Side-chain choices for a minibinder against a Bacteroidota cyclic nucleotide-binding domain-containing protein

How does a small protein cover a greasy surface that is dotted with charges? Our site, on a cyclic nucleotide-binding domain-containing protein from Bacteroidota, is built from helices that set leucines, isoleucines and aromatic rings beside glutamates, an arginine and a lysine. Hiding nonpolar groups from water is favorable, but taking water from a charged group is costly unless it gets a new partner.

Here is the target sequence, which may be one domain of the protein: MEEFWKYINRYATISTAAQEAWQELLKEQKLARHEHLLLEGAIPRRVHFIKKGLLSYFYTDKDGAMVIKKFFPEQTLVASTSAMLLKQPSKFTIQALEETEIISYPFEQFSRLTAQFPDIARFYIHYLEQHWVIEKEIGEISLKHETAGQRYAEFKQNHPQLLQRLKLHHIASYLGITPTQLSRIRAEL

Here is the starting minibinder, 66 residues long: SKAAAREIARLVRNSANATPEEFEESIRLVKRLIAELKPKTGTDFPDLHIFQLSEKLFKNQLAALQ

In silico complex, binder last:
């Protein structure tokens, strides 16, 4: 639990009373490698913090190919956020790529805490600004202006430890290219 | 809308020390921003969500000072 609160406090100082209320919602869970945390089509209800391990966040296209949107290593929160907020079926699957330990909480009950505790509301607003507003802006720029080689170089620079934990086809799927194309890019770098 | 989201987040960061007058002004600002966004398509959904949460935060903080 210490890692969770350290992460939360990066965004806002959480009072003892707010922490105790939020603590009552927390559940620890272990996932086996390849275990599904959320299936495409399910209505997502929980937010997950990754204490240890690695999750993938993907959808399956019309041809049956995995299209990975994000990887979630230690010290991150993961949810199918739009579907959860709109109470709709998720378009994405969340799957463990490694044996994974998570701390999760129900979003609806968390939302009630944001109404009750200003410091929890401050956390949530700062988190949304940092991760939805800013990350969306950066992602749109990258898609418009970067080659696959540039995206790989940036991924390698920003996430060097993930390169050793991921298979070639996972990285290729994330970059929107074939494994053959990625092998050629890696050979040239 | 990106500038507006950052401004609201700044006001949220300062809300622990805000006066009632500052909360009232912040509520007026965020209400105007919400009204401007609601008629539009869902392309600004994250901003709208942030503004609605911020309004609720400001109102609750103001009520607690009275």
């Amino acid at each position: 639990m210490e890692e969770f609160w350290k992460y939360i406090n990066r965004y806002a100082t959480i009072s003892t009373a707010a922490q105790e209320a939020w603590q009552e919602l927390l559940k620890e869970q272990k996932l086996a490698r390849h275990e599904h945390l959320l299936l495409e089509g399910a209505i997502p209800r929980r937010v997950h913090f990754i204490k240890k391990g690695l999750l993938s966040y993907f959808y399956t296209d019309k041809d049956g190919a995995m299209v990975i949107k994000k990887f979630f290593p230690e010290q991150t929160l993961v949810a199918s956020t739009s579907a959860m907020l709109l109470k709709q079926p998720s378009k994405f699957t969340i799957q463990a790529l490694e044996e994974t330990e998570i701390i999760s909480y129900p979003f609806e009950q968390f939302s009630r805490l944001t109404a009750q505790f200003p410091d929890i509301a401050r956390f949530y607003i700062h988190y949304l600004e940092q991760h939805w507003v800013i990350e969306k802006e950066i992602g749109e720029i990258s898609l418009k202006h970067e080659t696959a080689g540039q995206r790989y170089a940036e991924f390698k620079q920003n996430h060097p430890q993930l390169l050793q934990r991921l298979k070639l086809h996972h990285i290729a799927s994330y970059l929107g290219i074939t494994p053959t194309q990625l092998s050629r890019i890696r050979a040239e770098l | 809308s990106k500038a507006a989201a950052r401004e609201i987040a700044r006001l949220v960061r300062n809300s622990a020390n805000a006066t009632p007058e500052e909360f009232e002004e912040s509520i007026r600002l965020v209400k105007r921003l919400i009204a401007e966004l609601k008629p539009k398509t869902g392309t600004d959904f994250p901003d709208l969500h942030i503004f609605q949460l911020s309004e609720k935060l400001f109102k609750n903080q103001l009520a607690a000072l009275q």

All structures and binding effects here are model predictions, and experiments might show something different.

The binder meets the target with its first and third helices. The first brings positive side chains to the target's E129 and E137, while the third lays mostly nonpolar ones along a strip running from the target's L85 and W132 to P118. Each design is made from the running best and compared with it.

1. We begin with K2N and V12D in the binder's first helix and S15E in the following loop. Predicted binding is about the same. Position 2 gives up a salt bridge to the target's E137, and D12 keeps contact with the target's I125 but sits near the like charge of E129. Meanwhile, position 15 turns a hydrogen bond to the target's R122 into a salt bridge. Gains and losses may cancel, and the start remains the running best.

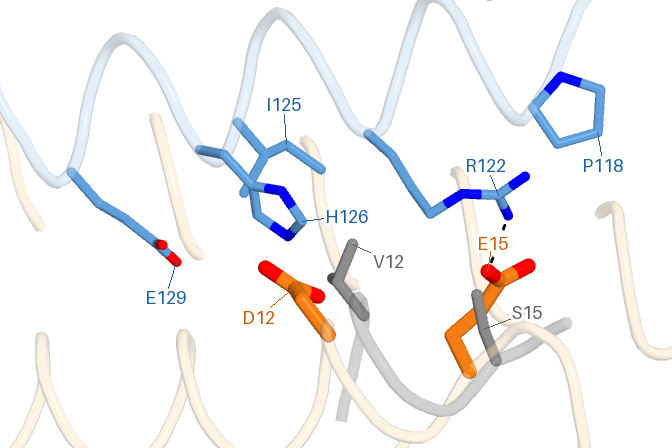
V12D and S15E near the target's R122, I125 and E129, with old side chains in gray, new ones in orange and target residues in blue. Throughout, dashed lines are the polar contacts of just the one model drawn; the discussion ignores those that don't recur across predictions.

2. Next comes K2R alone, which is predicted to weaken binding. The lysine rests against the target's E137 and pairs with its charge, whereas the arginine design cannot be placed reliably. Both residues are positive, so charge seems insufficient here. Arginine's broader tip may be harder to accommodate.

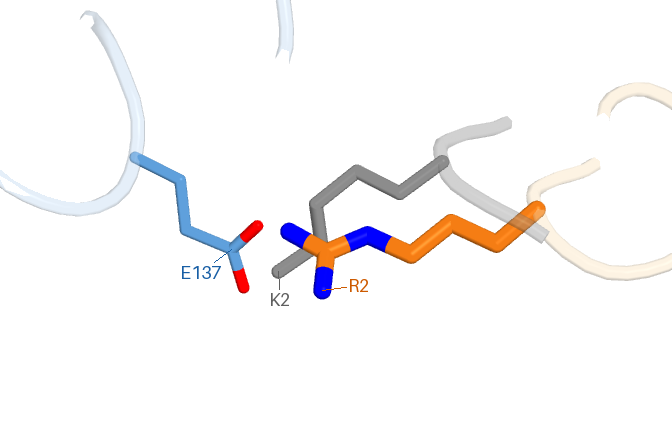
K2R beside the target's E137, overlaid on the earlier design's pose.

3. With V12E, the modelled interaction is essentially unchanged. Valine touches the target's R122 and I125; glutamate keeps R122, leaves I125 and hydrogen-bonds to H126. Elsewhere, the losses include the salt bridge from the binder's R6 to the target's E137. The new bond may only repay what is lost, and we keep valine.

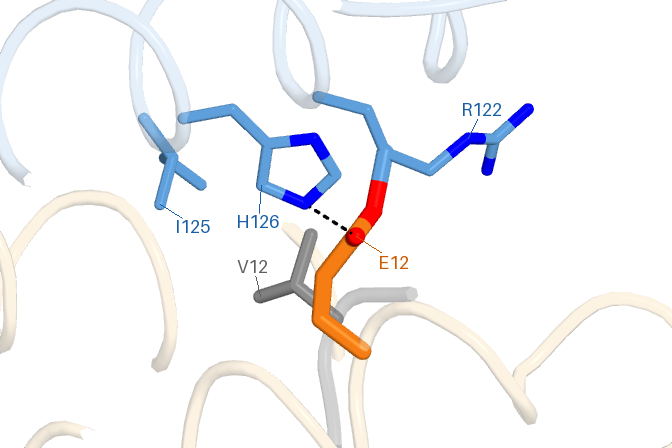
V12E with the target's R122, I125 and H126.

4. In the third helix, D47Y, L53P and K56E arrive together, and the design is predicted to bind more weakly. Beforehand, L53 lies against the target's Y124 and I125, D47 only grazes V133, and K56 has no steady partner. The new arrangement is too uncertain to read. Proline is a natural suspect, since it disrupts a helix's backbone hydrogen bonds, but we cannot separate the three substitutions. None is kept.

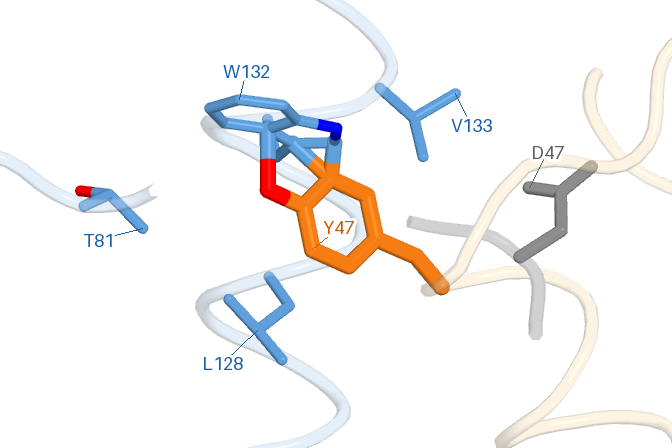
D47Y with the target's T81, L128, W132 and V133.

5. On the same helix, F45L, I50M and L53F leave predicted binding about where it was. Each new side chain keeps its predecessor's target partners and reaches further: L45 to S82, M50 to I125, and F53 to T114 and A121. However, the binder's R6 loses its salt bridge to the target's E137, and its L57 leaves the target's P118. This strip appears to accept several nonpolar shapes, without extra contact necessarily paying off. We stay with the start.

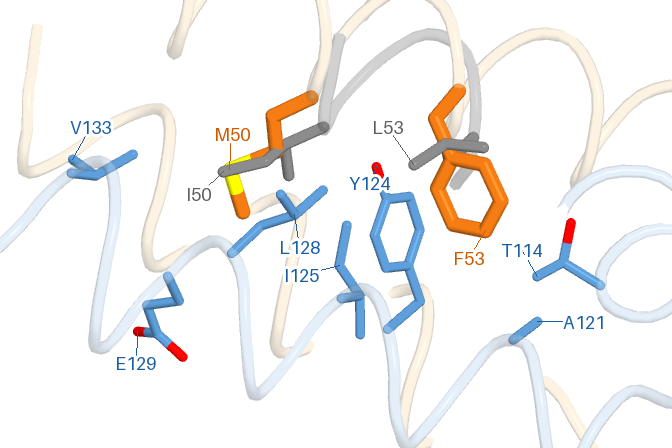
L53F and I50M among the target's T114, A121, Y124, I125, L128 and E129.

6. Now take I50G, which is expected to hurt binding. From the middle of the third helix, isoleucine covers the target's L128 and E129. With glycine, no dependable picture of the complex emerges. Glycine has no side chain to cover that patch and also makes helices more flexible, so either effect could be responsible.

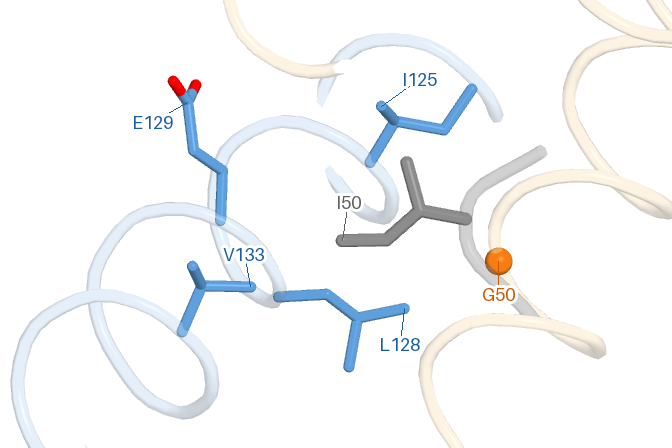
I50G superimposed on the earlier design's pose, near the target's L128 and E129.

7. Further along that helix we have L57Y, and the modelled interaction gets much stronger. Leucine reaches only the target's P118. Tyrosine keeps that contact, extends to A121 and R122, and hydrogen-bonds to R122. A flat ring with a polar tip plausibly suits a spot where proline and arginine sit together, enough to outweigh losses elsewhere, including the binder's R6 salt bridge. This design becomes the running best.

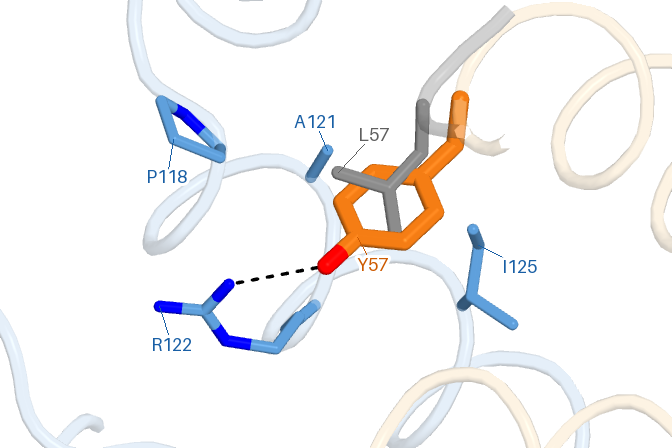
L57Y with the target's P118, A121, R122 and I125.

8. To that design we add A9S in the first helix and F45W and H49D in the third. Predicted binding is much weaker. In the running best, A9 touches the target's E129, F45 covers L85, L86 and W132, and H49 contacts L85 and W132 while hydrogen-bonding to Y124. The new contacts cannot be assigned with confidence. Aspartate may bury a charge among nonpolar groups, and tryptophan may be too large, but no single substitution can take the blame. All three are dropped.

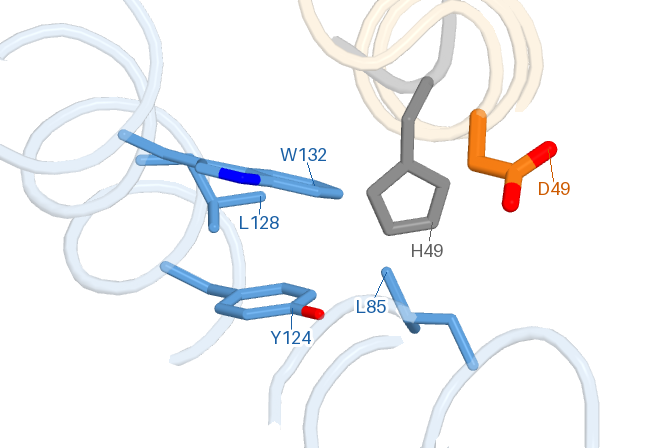
H49D laid onto the earlier design's pose, among the target's L85, Y124, L128 and W132.

9. Back near the binder's amino terminus, K2Y is predicted to weaken binding greatly. Lysine lies against the target's E137, and with tyrosine the binder's placement becomes uncertain. Recall that arginine also hurts the prediction, while the smaller asparagine is tolerated, albeit with two other substitutions. Bulk therefore seems a better explanation than lost charge alone.

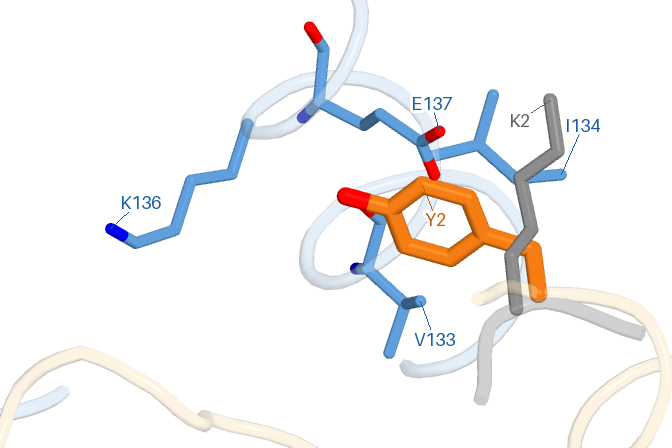
K2Y overlaid on the earlier design's pose, near the target's V133, I134, K136 and E137.

10. What about Y57Q? This design is predicted to bind far more weakly. It removes the ring that lies across the target's P118, A121 and R122, and there is no trustworthy placement for the glutamine. Glutamine can form hydrogen bonds and leucine offers nonpolar surface, yet neither matches tyrosine. That suggests a preference for the ring, perhaps together with its hydroxyl, and Y57 stays.

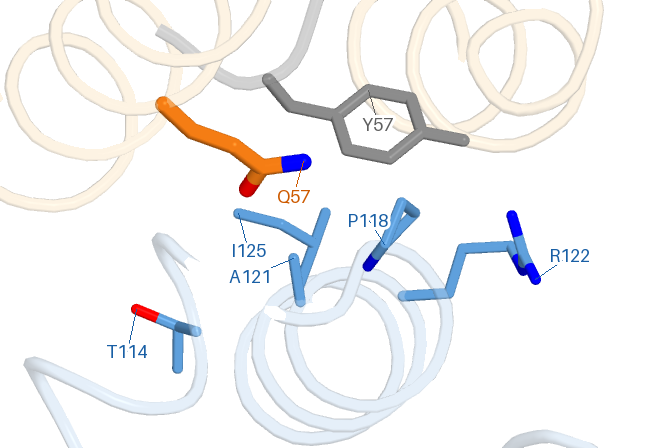
Y57Q with the target's P118, A121 and R122.

11. L33F, in the binder's second helix, makes no appreciable difference to predicted binding. Neither leucine nor phenylalanine holds a steady contact with the target, which probably explains the indifference. The substitution is not carried forward.

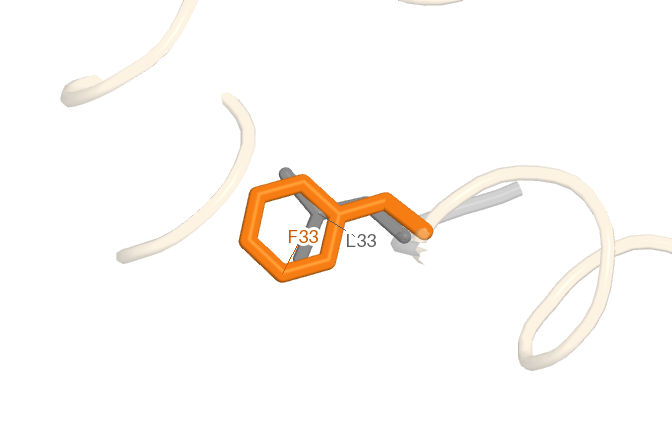
L33F on the binder, with no target residue close enough to draw.

12. Returning to the third helix, K56R is predicted to strengthen binding. Lysine merely brushes the target's A115, whereas arginine settles against it and hydrogen-bonds to T114, although the binder's neighboring Y57 loses touch with the target's A121. Arginine's longer reach and multiple hydrogen-bond donors probably suit this edge of the site. Notice that the same exchange has the opposite predicted effect at position 2. The running best now carries R56 and Y57.

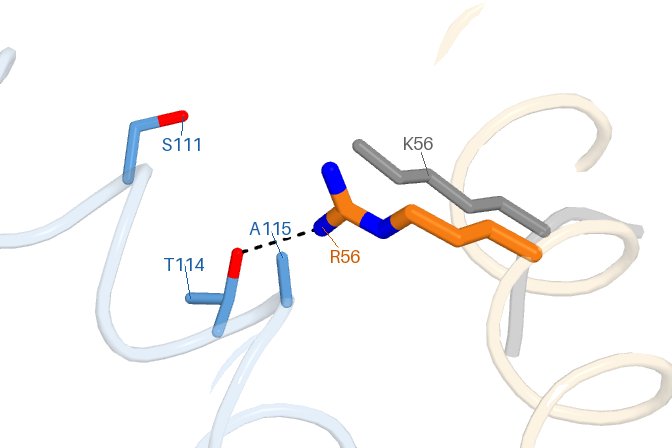
K56R beside the target's S111, T114 and A115.

13. On this new background we meet K2Y again, and the modelled interaction gets much weaker. Here the lysine touches the target's V133 as well as E137, and the tyrosine design once more has no well-defined placement. Seeing this on two backgrounds supports the idea that a bulky ring fits poorly at this end. Lysine stays.

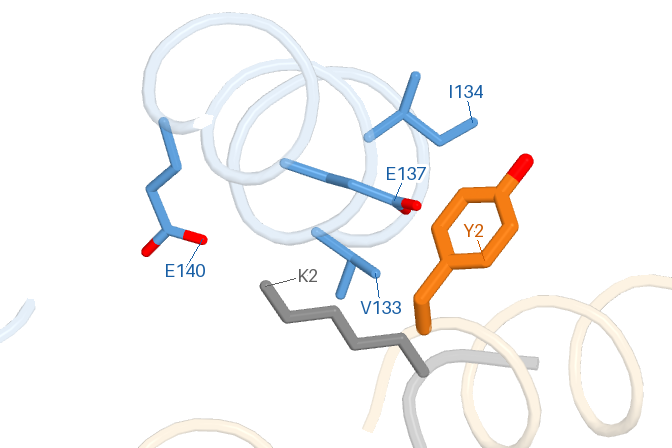
K2Y superimposed on the earlier design's pose, with the target's V133, I134, E137 and E140.

14. The substitution R56A is expected to hurt binding. The hydrogen bond to the target's T114 and the contact with A115 both disappear, and alanine finds no lasting partner. The binder's Q61 also leaves the target's P118. Since both lysine and alanine trail arginine, its particular contacts seem to matter, and we retain it.

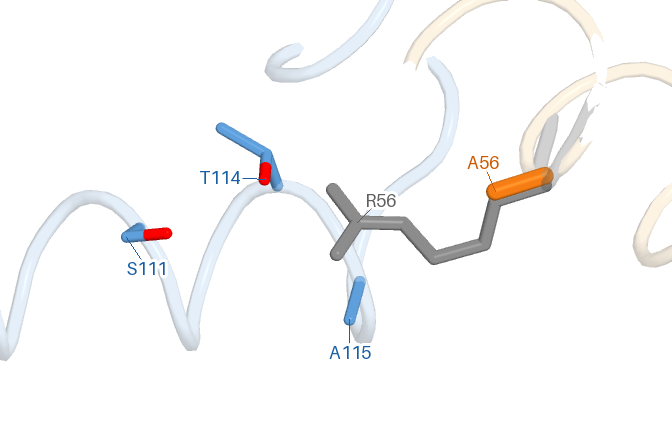
R56A beside the target's S111, T114 and A115.

15. Near the beginning of the third helix come G42E, F45I and P46V, and this design is predicted to bind more tightly. Where glycine has no steady contact, E42 lies against the target's S82 and W132, hydrogen-bonds to S82 and forms a salt bridge with K136. I45 keeps the target's L85 and L86 but gives up W132, which V46 touches just as proline does. The binder's A5 and R6 also gain contact with the target's V133. The new polar contacts may help, as may removing a proline from a helix, but the credit belongs to the set. All three are kept.

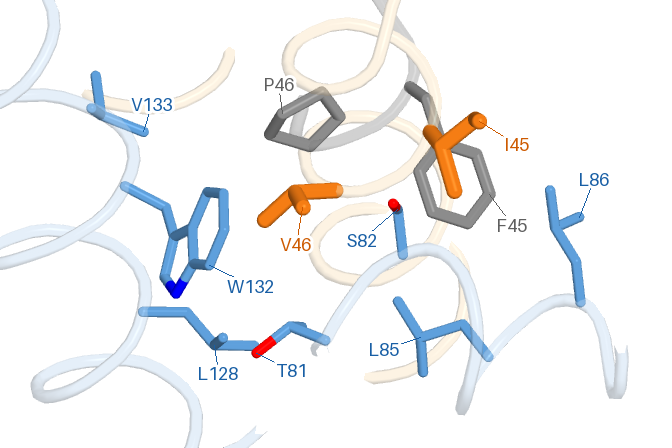
F45I and P46V with the target's S82, L85, L86 and W132.

That last design is the best overall. It carries G42E, F45I, P46V, K56R and L57Y, has a confidently modelled interface, and is predicted to bind far more tightly than the start.

Its sequence is: SKAAAREIARLVRNSANATPEEFEESIRLVKRLIAELKPKTETDIVDLHIFQLSERYFKNQLAALQ

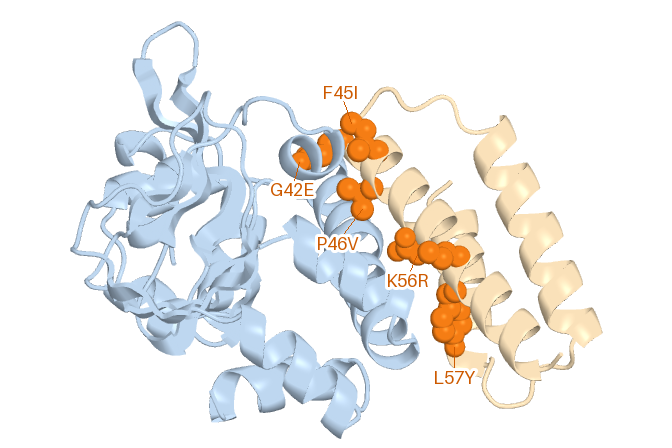
The whole final complex, with the target in pale blue, the binder in pale orange and side chains that differ from the start as orange spheres.

So what does this target want? The predictions favor a third helix with a largely nonpolar middle and polar contacts at both ends. The clearest preferences are tyrosine at binder position 57, against the target's P118 and R122, and arginine at 56, reaching T114 and A115. At the other end, glutamate at 42, isoleucine at 45 and valine at 46 are favored as a group, facing the target's S82, L85, L86, W132 and K136. Between them, the favored designs keep histidine at 49 and sizable nonpolar residues at 50 and 53, over the target's Y124, I125 and L128. On the first helix, they keep lysine at 2, near the target's E137 and E140, and arginines at 6 and 13, paired with E129, though those arginines are never varied.

The predictions argue against arginine or tyrosine at binder position 2, glycine at 50, alanine at 56 and glutamine at 57. Aspartate at 49 and proline at 53 also look worth avoiding, with less certainty because each appears only alongside other substitutions.